Biochemist: An arginine sits in a loop of the target, a UPF0102 protein from Bacillota (SAMN02745136_00278), with acidic side chains of an 86-residue minibinder gathered around it.

The target sequence is: MYNKRTIGSEKEQKAAAYLTSAGYRILAANFFTRSGEIDLIAREGEVLVFIEVKYRKDLQSGSPLEAVDSRKIRNICKAARYYMYINHIPEDTPCRFDAVGIVEEEITLIRNAFDAQF

The starting binder is: MDLEKLLKKVKNEEELKKLLSDILLNDESHKSAFREQVAFEDGRKEEDVSDEELAEDLEFVKKQFDMEKLKSFLRNINEKVERKEQ

Backbone model:
């Protein structure tokens, strides 16, 4: 089944396909608000997962996403809260922020890549 | 509203920006939904967000987002409106 509304860029399409194969259920892509953007939104089991998709050049020391700009994290969290609000998702819903790194053709999933900042 | 039909008719970025203004500032249902988003994200009551502020916010959005992002922004607001209308 082809889902036109889910995916904007080739890298985001690759991430969505990878996440689906890993058991995620994709709910939305390219969710934009006036404050910020979320690349992918999904469920893994009961957990609502907000996903940042990043292209990375080559090897990095240690974790691919050890340092994430706090301003960007705040903007993602604002968009996530709005998504939950408009979709009537309970405030106590388990949530997680993941990242998908794409290095050349290799895809790396980092669960719990960063903590919420509000 | 059948937003996808309207978006198909858009030929360029300027036409898209005009469509955004027509819908988000002149259609009461969509304007209300846009006001709700602004108020929510700023931690304000909807009644405290004026029509003039909405217009200023939209001009800022138009300057910051490319054509695909503007379409996505409008689609998200339209989905909210459609849920309320059934």
């Amino acid at each position: 089944m082809y889902n036109k509304r889910t995916i904007g860029s080739e890298k985001e399409q690759k991430a969505a396909a990878y996440l689906t194969s890993a058991g995620y259920r994709i709910l939305a892509a390219n969710f934009f608000t006036r404050s910020g953007e979320i690349d992918l939104i999904a469920r893994e089991g009961e957990v609502l997962v907000f996903i940042e998709v990043k292209y990375r050049k080559d090897l990095q020391s240690g974790s691919p996403l050890e340092a994430v700009d706090s301003r960007k994290i705040r903007n993602i969290c604002k968009a996530a809260r709005y998504y939950m609000y408009i979709n009537h998702i309970p405030e106590d819903t388990p949530c997680r922020f993941d990242a998908v790194g794409i290095v050349e053709e290799e895809i790396t999933l980092i669960r719990n890549a960063f903590d919420a900042q509000f | 509203m059948d937003l996808e039909k309207l978006l198909k008719k858009v030929k360029n970025e300027e036409e898209l920006k005009k469509l955004l203004s027509d819908i988000l500032l002149n259609d009461e249902s969509h304007k209300s939904a846009f006001r709700e988003q602004v108020a929510f994200e700023d931690g304000r009551k909807e009644e405290d967000v004026s029509d003039e502020e909405l217009a200023e916010d939209l001009e800022f959005v138009k300057k910051q987002f490319d054509m695909e992002k503007l379409k996505s922004f409008l689609r998200n607001i339209n989905e909210k409106v459609e849920r309320k209308e059934q």

What surrounds that arginine?

Structural biologist: It is target R34, in a loop running from N30 to E37, next to a helix bearing Y82 and Y85. The binder meets this surface with helices 3, 4 and 5. The structures and binding changes I describe are all computed predictions, not measurements.

Biochemist: True or false: the binder substitution F65Y changes binding very little.

Structural biologist: False; predicted binding improves. This loop residue still rests against target F32, and now also hydrogen-bonds to the backbone of target T33 and G36. The added hydroxyl probably fastens the two loops together. This variant becomes the working design.

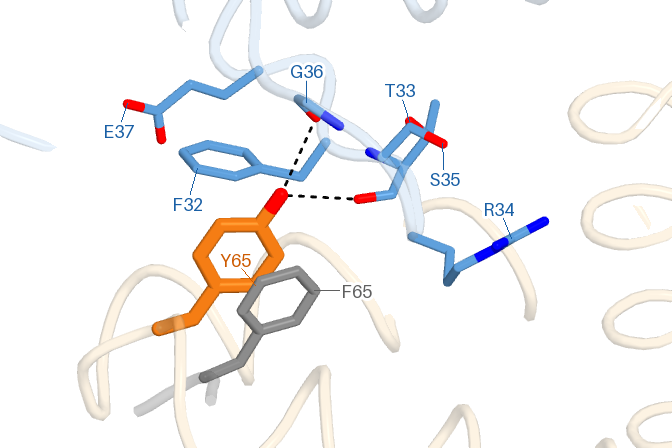
F65Y beside target F32, T33 and G36, with the old side chain gray, the new one orange and target residues blue. Throughout, dashed lines are the polar contacts of just the one model drawn; only those that persist from model to model count as bonds in the text.

Biochemist: What's the verdict on F73D, in helix 5?

Structural biologist: Unfavorable: much weaker predicted binding. F73 lies against target F32 and T33, whereas the aspartate variant cannot be placed reliably. Burying a charge where a hydrophobic ring fits is probably costly.

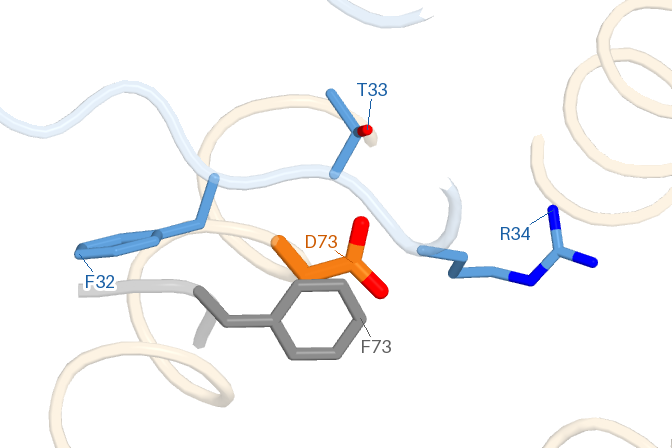
F73D with target F32, T33 and R34.

Biochemist: After Q37T, in helix 3, how well does the binder bind?

Structural biologist: Far less well, by prediction. Binder Q37 touches target T33 and Y82 and hydrogen-bonds to the R34 backbone. With threonine, no dependable complex emerges; that short, branched side chain likely lacks the reach.

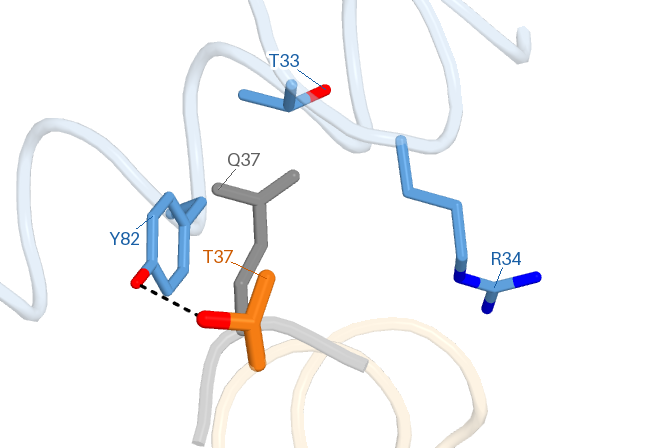
Q37T with target T33, R34 and Y82.

Biochemist: Rate E41I, on the same helix: helps, hurts, or neutral?

Structural biologist: It hurts predicted binding. E41 hydrogen-bonds to target T33 and S35 and forms a salt bridge with R34. Isoleucine touches all three without those polar links, and binder V38 loses a backbone hydrogen bond to R34. Filling the space seems insufficient.

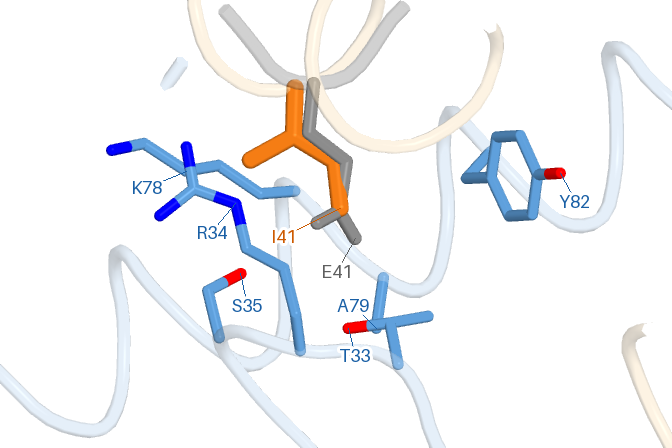
E41I with target T33, R34 and S35.

Biochemist: If S72F were made, would you call the result a stronger or weaker binder?

Structural biologist: Much stronger, as modelled. Serine at this helix 5 position meets only target F32. Phenylalanine also reaches target T6, G8 and N30, and binder N76 settles against target F31. The ring probably buries surface that serine leaves open. F72 joins Y65 in the working design.

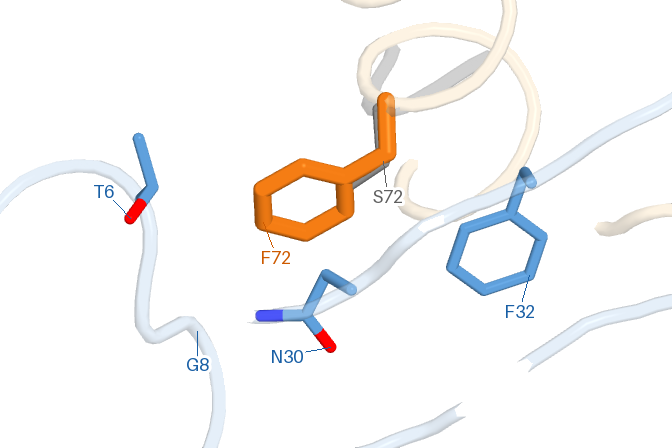
S72F with target T6, G8, N30 and F32.

Biochemist: What consequence does N76Q have, one turn further along?

Structural biologist: Essentially none for predicted binding. Either amide contacts target F31 and hydrogen-bonds to the F32 backbone, so the extra length appears tolerated. Binder F73 picks up contact with target R34, without evident benefit. The working design keeps N76.

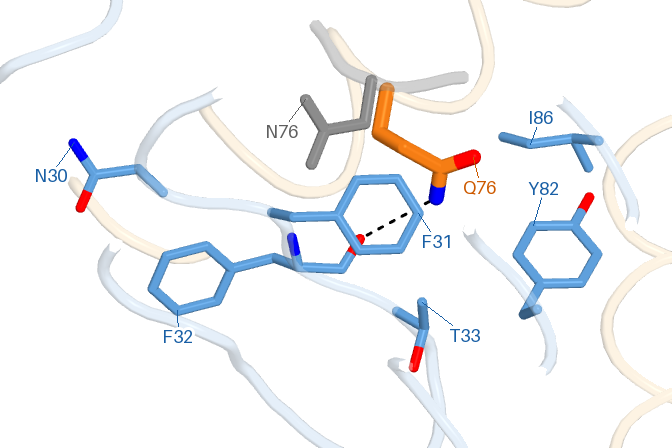
N76Q with target F31 and F32.

Biochemist: True or false: compared with the working design, Y65T changes binding very little.

Structural biologist: False; computed binding deteriorates. Threonine gives up the contact with target F32 and the backbone bonds to T33 and G36. Target R34 gains contact with binder F73, but loses its salt bridge to E41 and its packing against D57. Threonine is probably too short to span the gap.

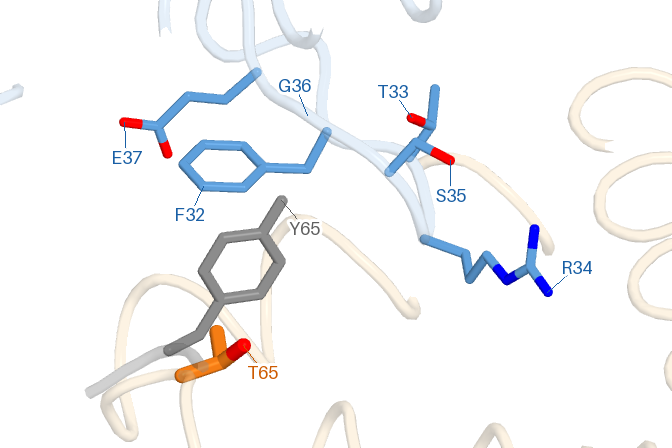
Y65T with target F32, T33 and G36.

Biochemist: And the verdict on Y65V?

Structural biologist: Unfavorable: binding is predicted to fall sharply. Valine likewise holds no lasting contact with the target, and the same shifts occur around target R34. The contacts don't explain why its penalty is larger than threonine's. Y65 stays.

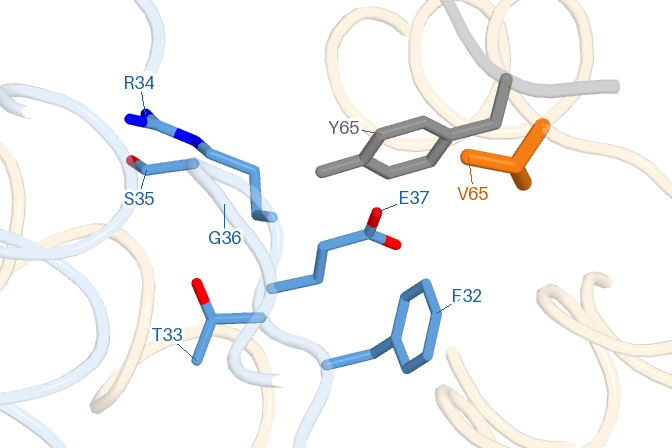
Y65V with target F32, T33 and G36.

Biochemist: After F40M and E41K together, how well does it bind?

Structural biologist: The expectation is far less well, and the complex has no trustworthy arrangement. In the working design, F40 on helix 3 nestles against target R81, Y82 and Y85, while E41 pairs with R34. Methionine lacks the ring and lysine may repel the arginine, but their effects can't be separated.

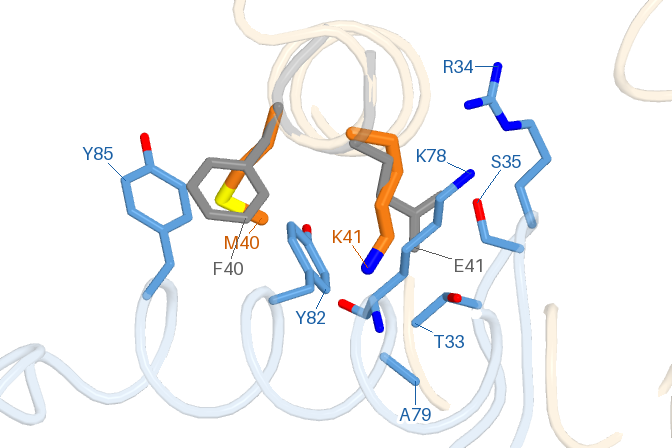
F40M and E41K laid onto the earlier design's pose, with target R34, S35, Y82 and Y85.

Biochemist: Rate A33V with Q64K: helps, hurts, or neutral?

Structural biologist: The pair helps, by prediction. Q64 on helix 4 has no persistent target partner, whereas lysine hydrogen-bonds to the backbone of target S35. Binder residue 33 only grazes target Y82, before and after, and binder E36 switches its hydrogen bond from target Y85 to Y82. The lysine bond is a plausible contributor, though neither substitution appears alone. Both enter the working design.

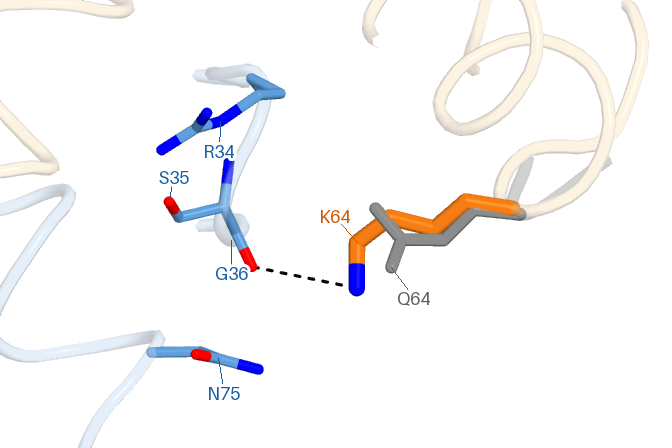
Q64K with target R34, S35, G36 and N75.

Biochemist: Would E36Y with E41N make a stronger or weaker binder?

Structural biologist: Much weaker, as computed. Binder E36 bonds to target Y82 and leans on Y85, while E41 holds the target loop. The variant's placement is too uncertain to read new contacts. Tyrosine may crowd the target helix, asparagine may fall short of the loop, or both.

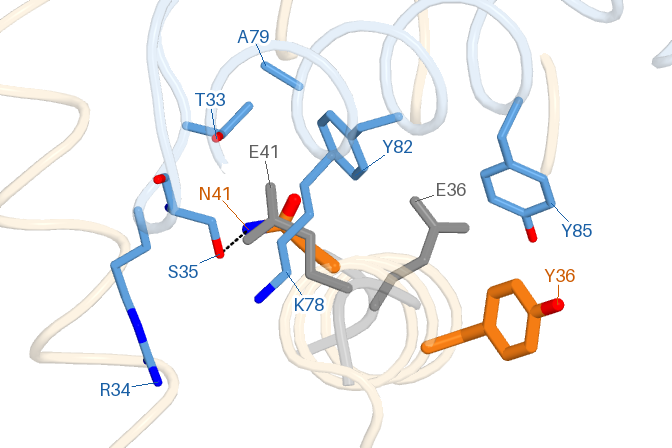
E36Y and E41N with target T33, S35, Y82 and Y85.

Biochemist: What do D42Y and K69L together do to binding?

Structural biologist: It is predicted to become far weaker. D42 on helix 3 forms a salt bridge with target R34; K69 on helix 5 forms one with target E37 and touches F32. The variant has no convincing docked position. Removing those charges may be why, though I can't apportion the loss.

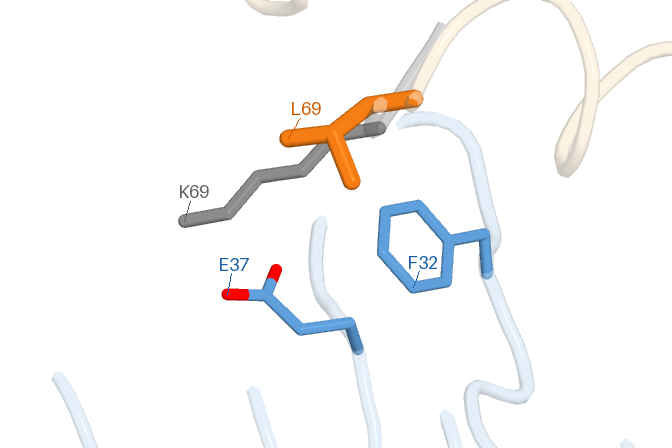
K69L with target F32 and E37.

Biochemist: True or false: E41Q changes binding very little.

Structural biologist: True, in the prediction. Glutamine loses the salt bridge to target R34 but keeps the hydrogen bonds to T33 and S35 and adds one to the K78 backbone. Binder V38 gains a backbone bond to R34, and target E37 trades its salt bridge with binder K69 for a hydrogen bond with Y65. Hydrogen bonding thus seems more important than negative charge at position 41. The working design retains E41.

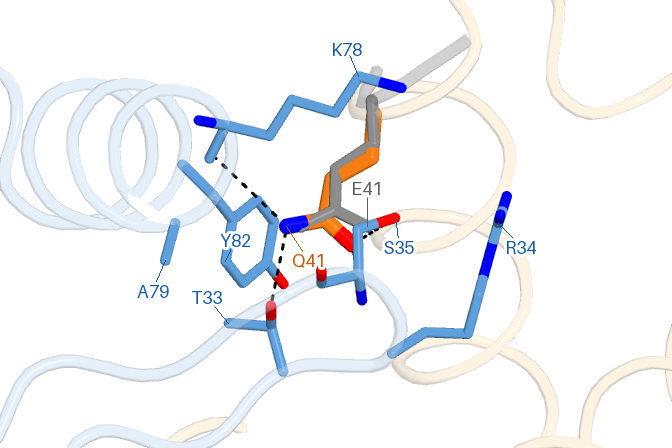
E41Q with target T33, R34, S35 and K78.

Biochemist: What's the verdict on Q37M with F72S?

Structural biologist: Unfavorable: weaker modelled binding. Methionine fits against target T33, R34 and Y82 but lacks glutamine's bond to the R34 backbone. Serine keeps target F32 and lets go of T6 and N30. The earlier S72F result suggests that losing the ring matters, leaving methionine's share unclear.

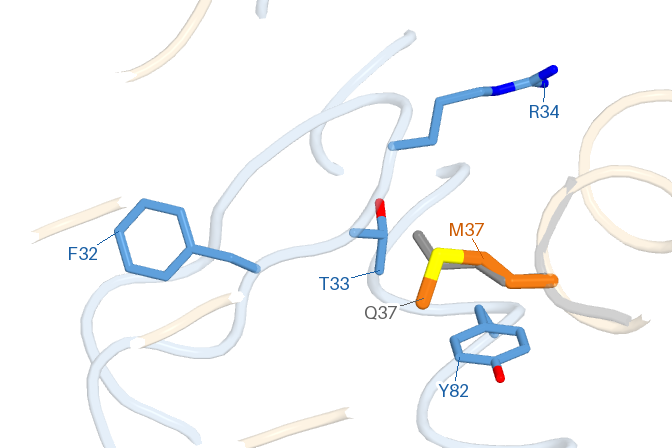
Q37M with target T33, R34 and Y82.

Biochemist: After E41Y, how well does it bind?

Structural biologist: Far less well, according to the prediction. Tyrosine keeps a hydrogen bond to target T33 and presses against R34, K78 and Y82, but the S35 bonds and the R34 salt bridge disappear. Binder E36 also loses its bond to target Y82, V38 its contact with R34, and K69 its salt bridge to E37. The bulky ring probably disturbs its neighbors.

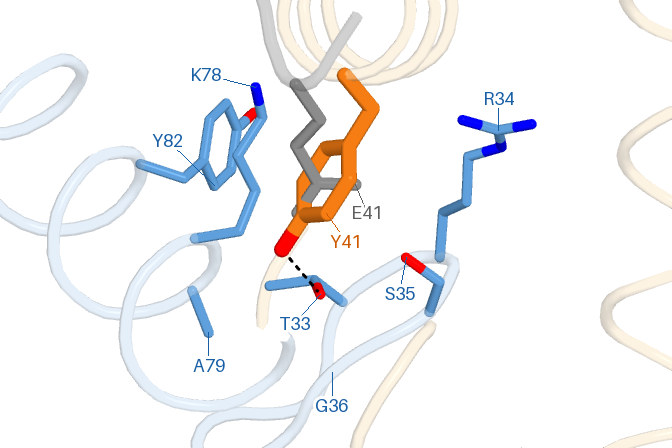
E41Y with target T33, R34, S35, K78 and Y82.

Biochemist: How would you rate Q37V with F60P?

Structural biologist: The pair hurts predicted binding badly. Valine retains only target Y82, losing T33 and the R34 backbone bond. F60 merely brushes target R34, and proline has no stable contact but may distort helix 4. Binder D57 and N76 also lose packing against target R34 and F31, and binder R83 its bond to target N87. Either substitution could be responsible, and neither is kept.

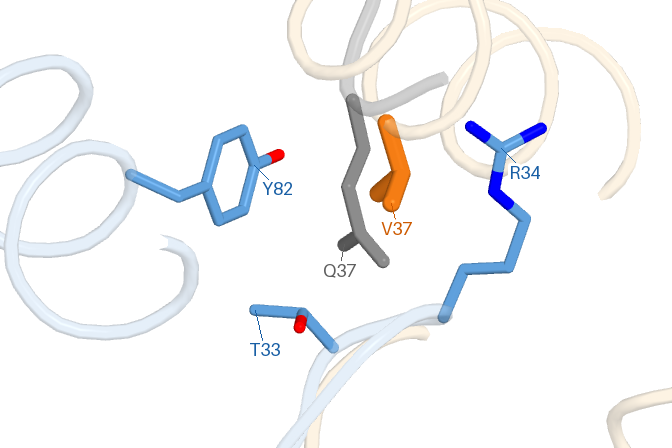
Q37V with target T33, R34 and Y82.

Biochemist: Which design comes out best overall?

Structural biologist: The one carrying A33V, Q64K, F65Y and S72F. Its interface is confidently modelled, and its predicted binding is far better than the starting binder's.

Its sequence is: MDLEKLLKKVKNEEELKKLLSDILLNDESHKSVFREQVAFEDGRKEEDVSDEELAEDLEFVKKKYDMEKLKFFLRNINEKVERKEQ

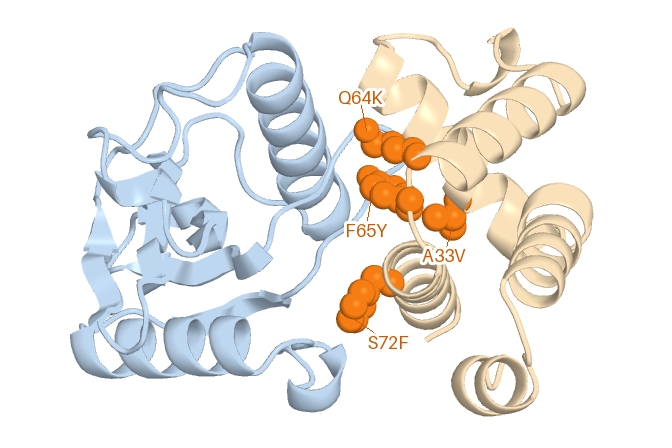
The whole final complex, with the target pale blue, the binder pale orange and side chains that differ from the start as orange spheres.

Biochemist: So what does this target want from a binder?

Structural biologist: The predictions favor aromatic rings around target F32: phenylalanines at binder positions 72 and 73, and at 65 a tyrosine that also bonds to the loop backbone. They favor long polar side chains along target T33 to S35, with glutamine at binder position 37 and glutamate or glutamine at 41. Position 76 accepts either amide.

Support for binder E36 and F40 against the target helix, for the salt bridges of D42 and K69, and for V33 with K64 comes only from paired substitutions, so it is less certain. The predictions argue against short, branched side chains at 37 or 65, serine at 72, aspartate at 73, and isoleucine or tyrosine at 41.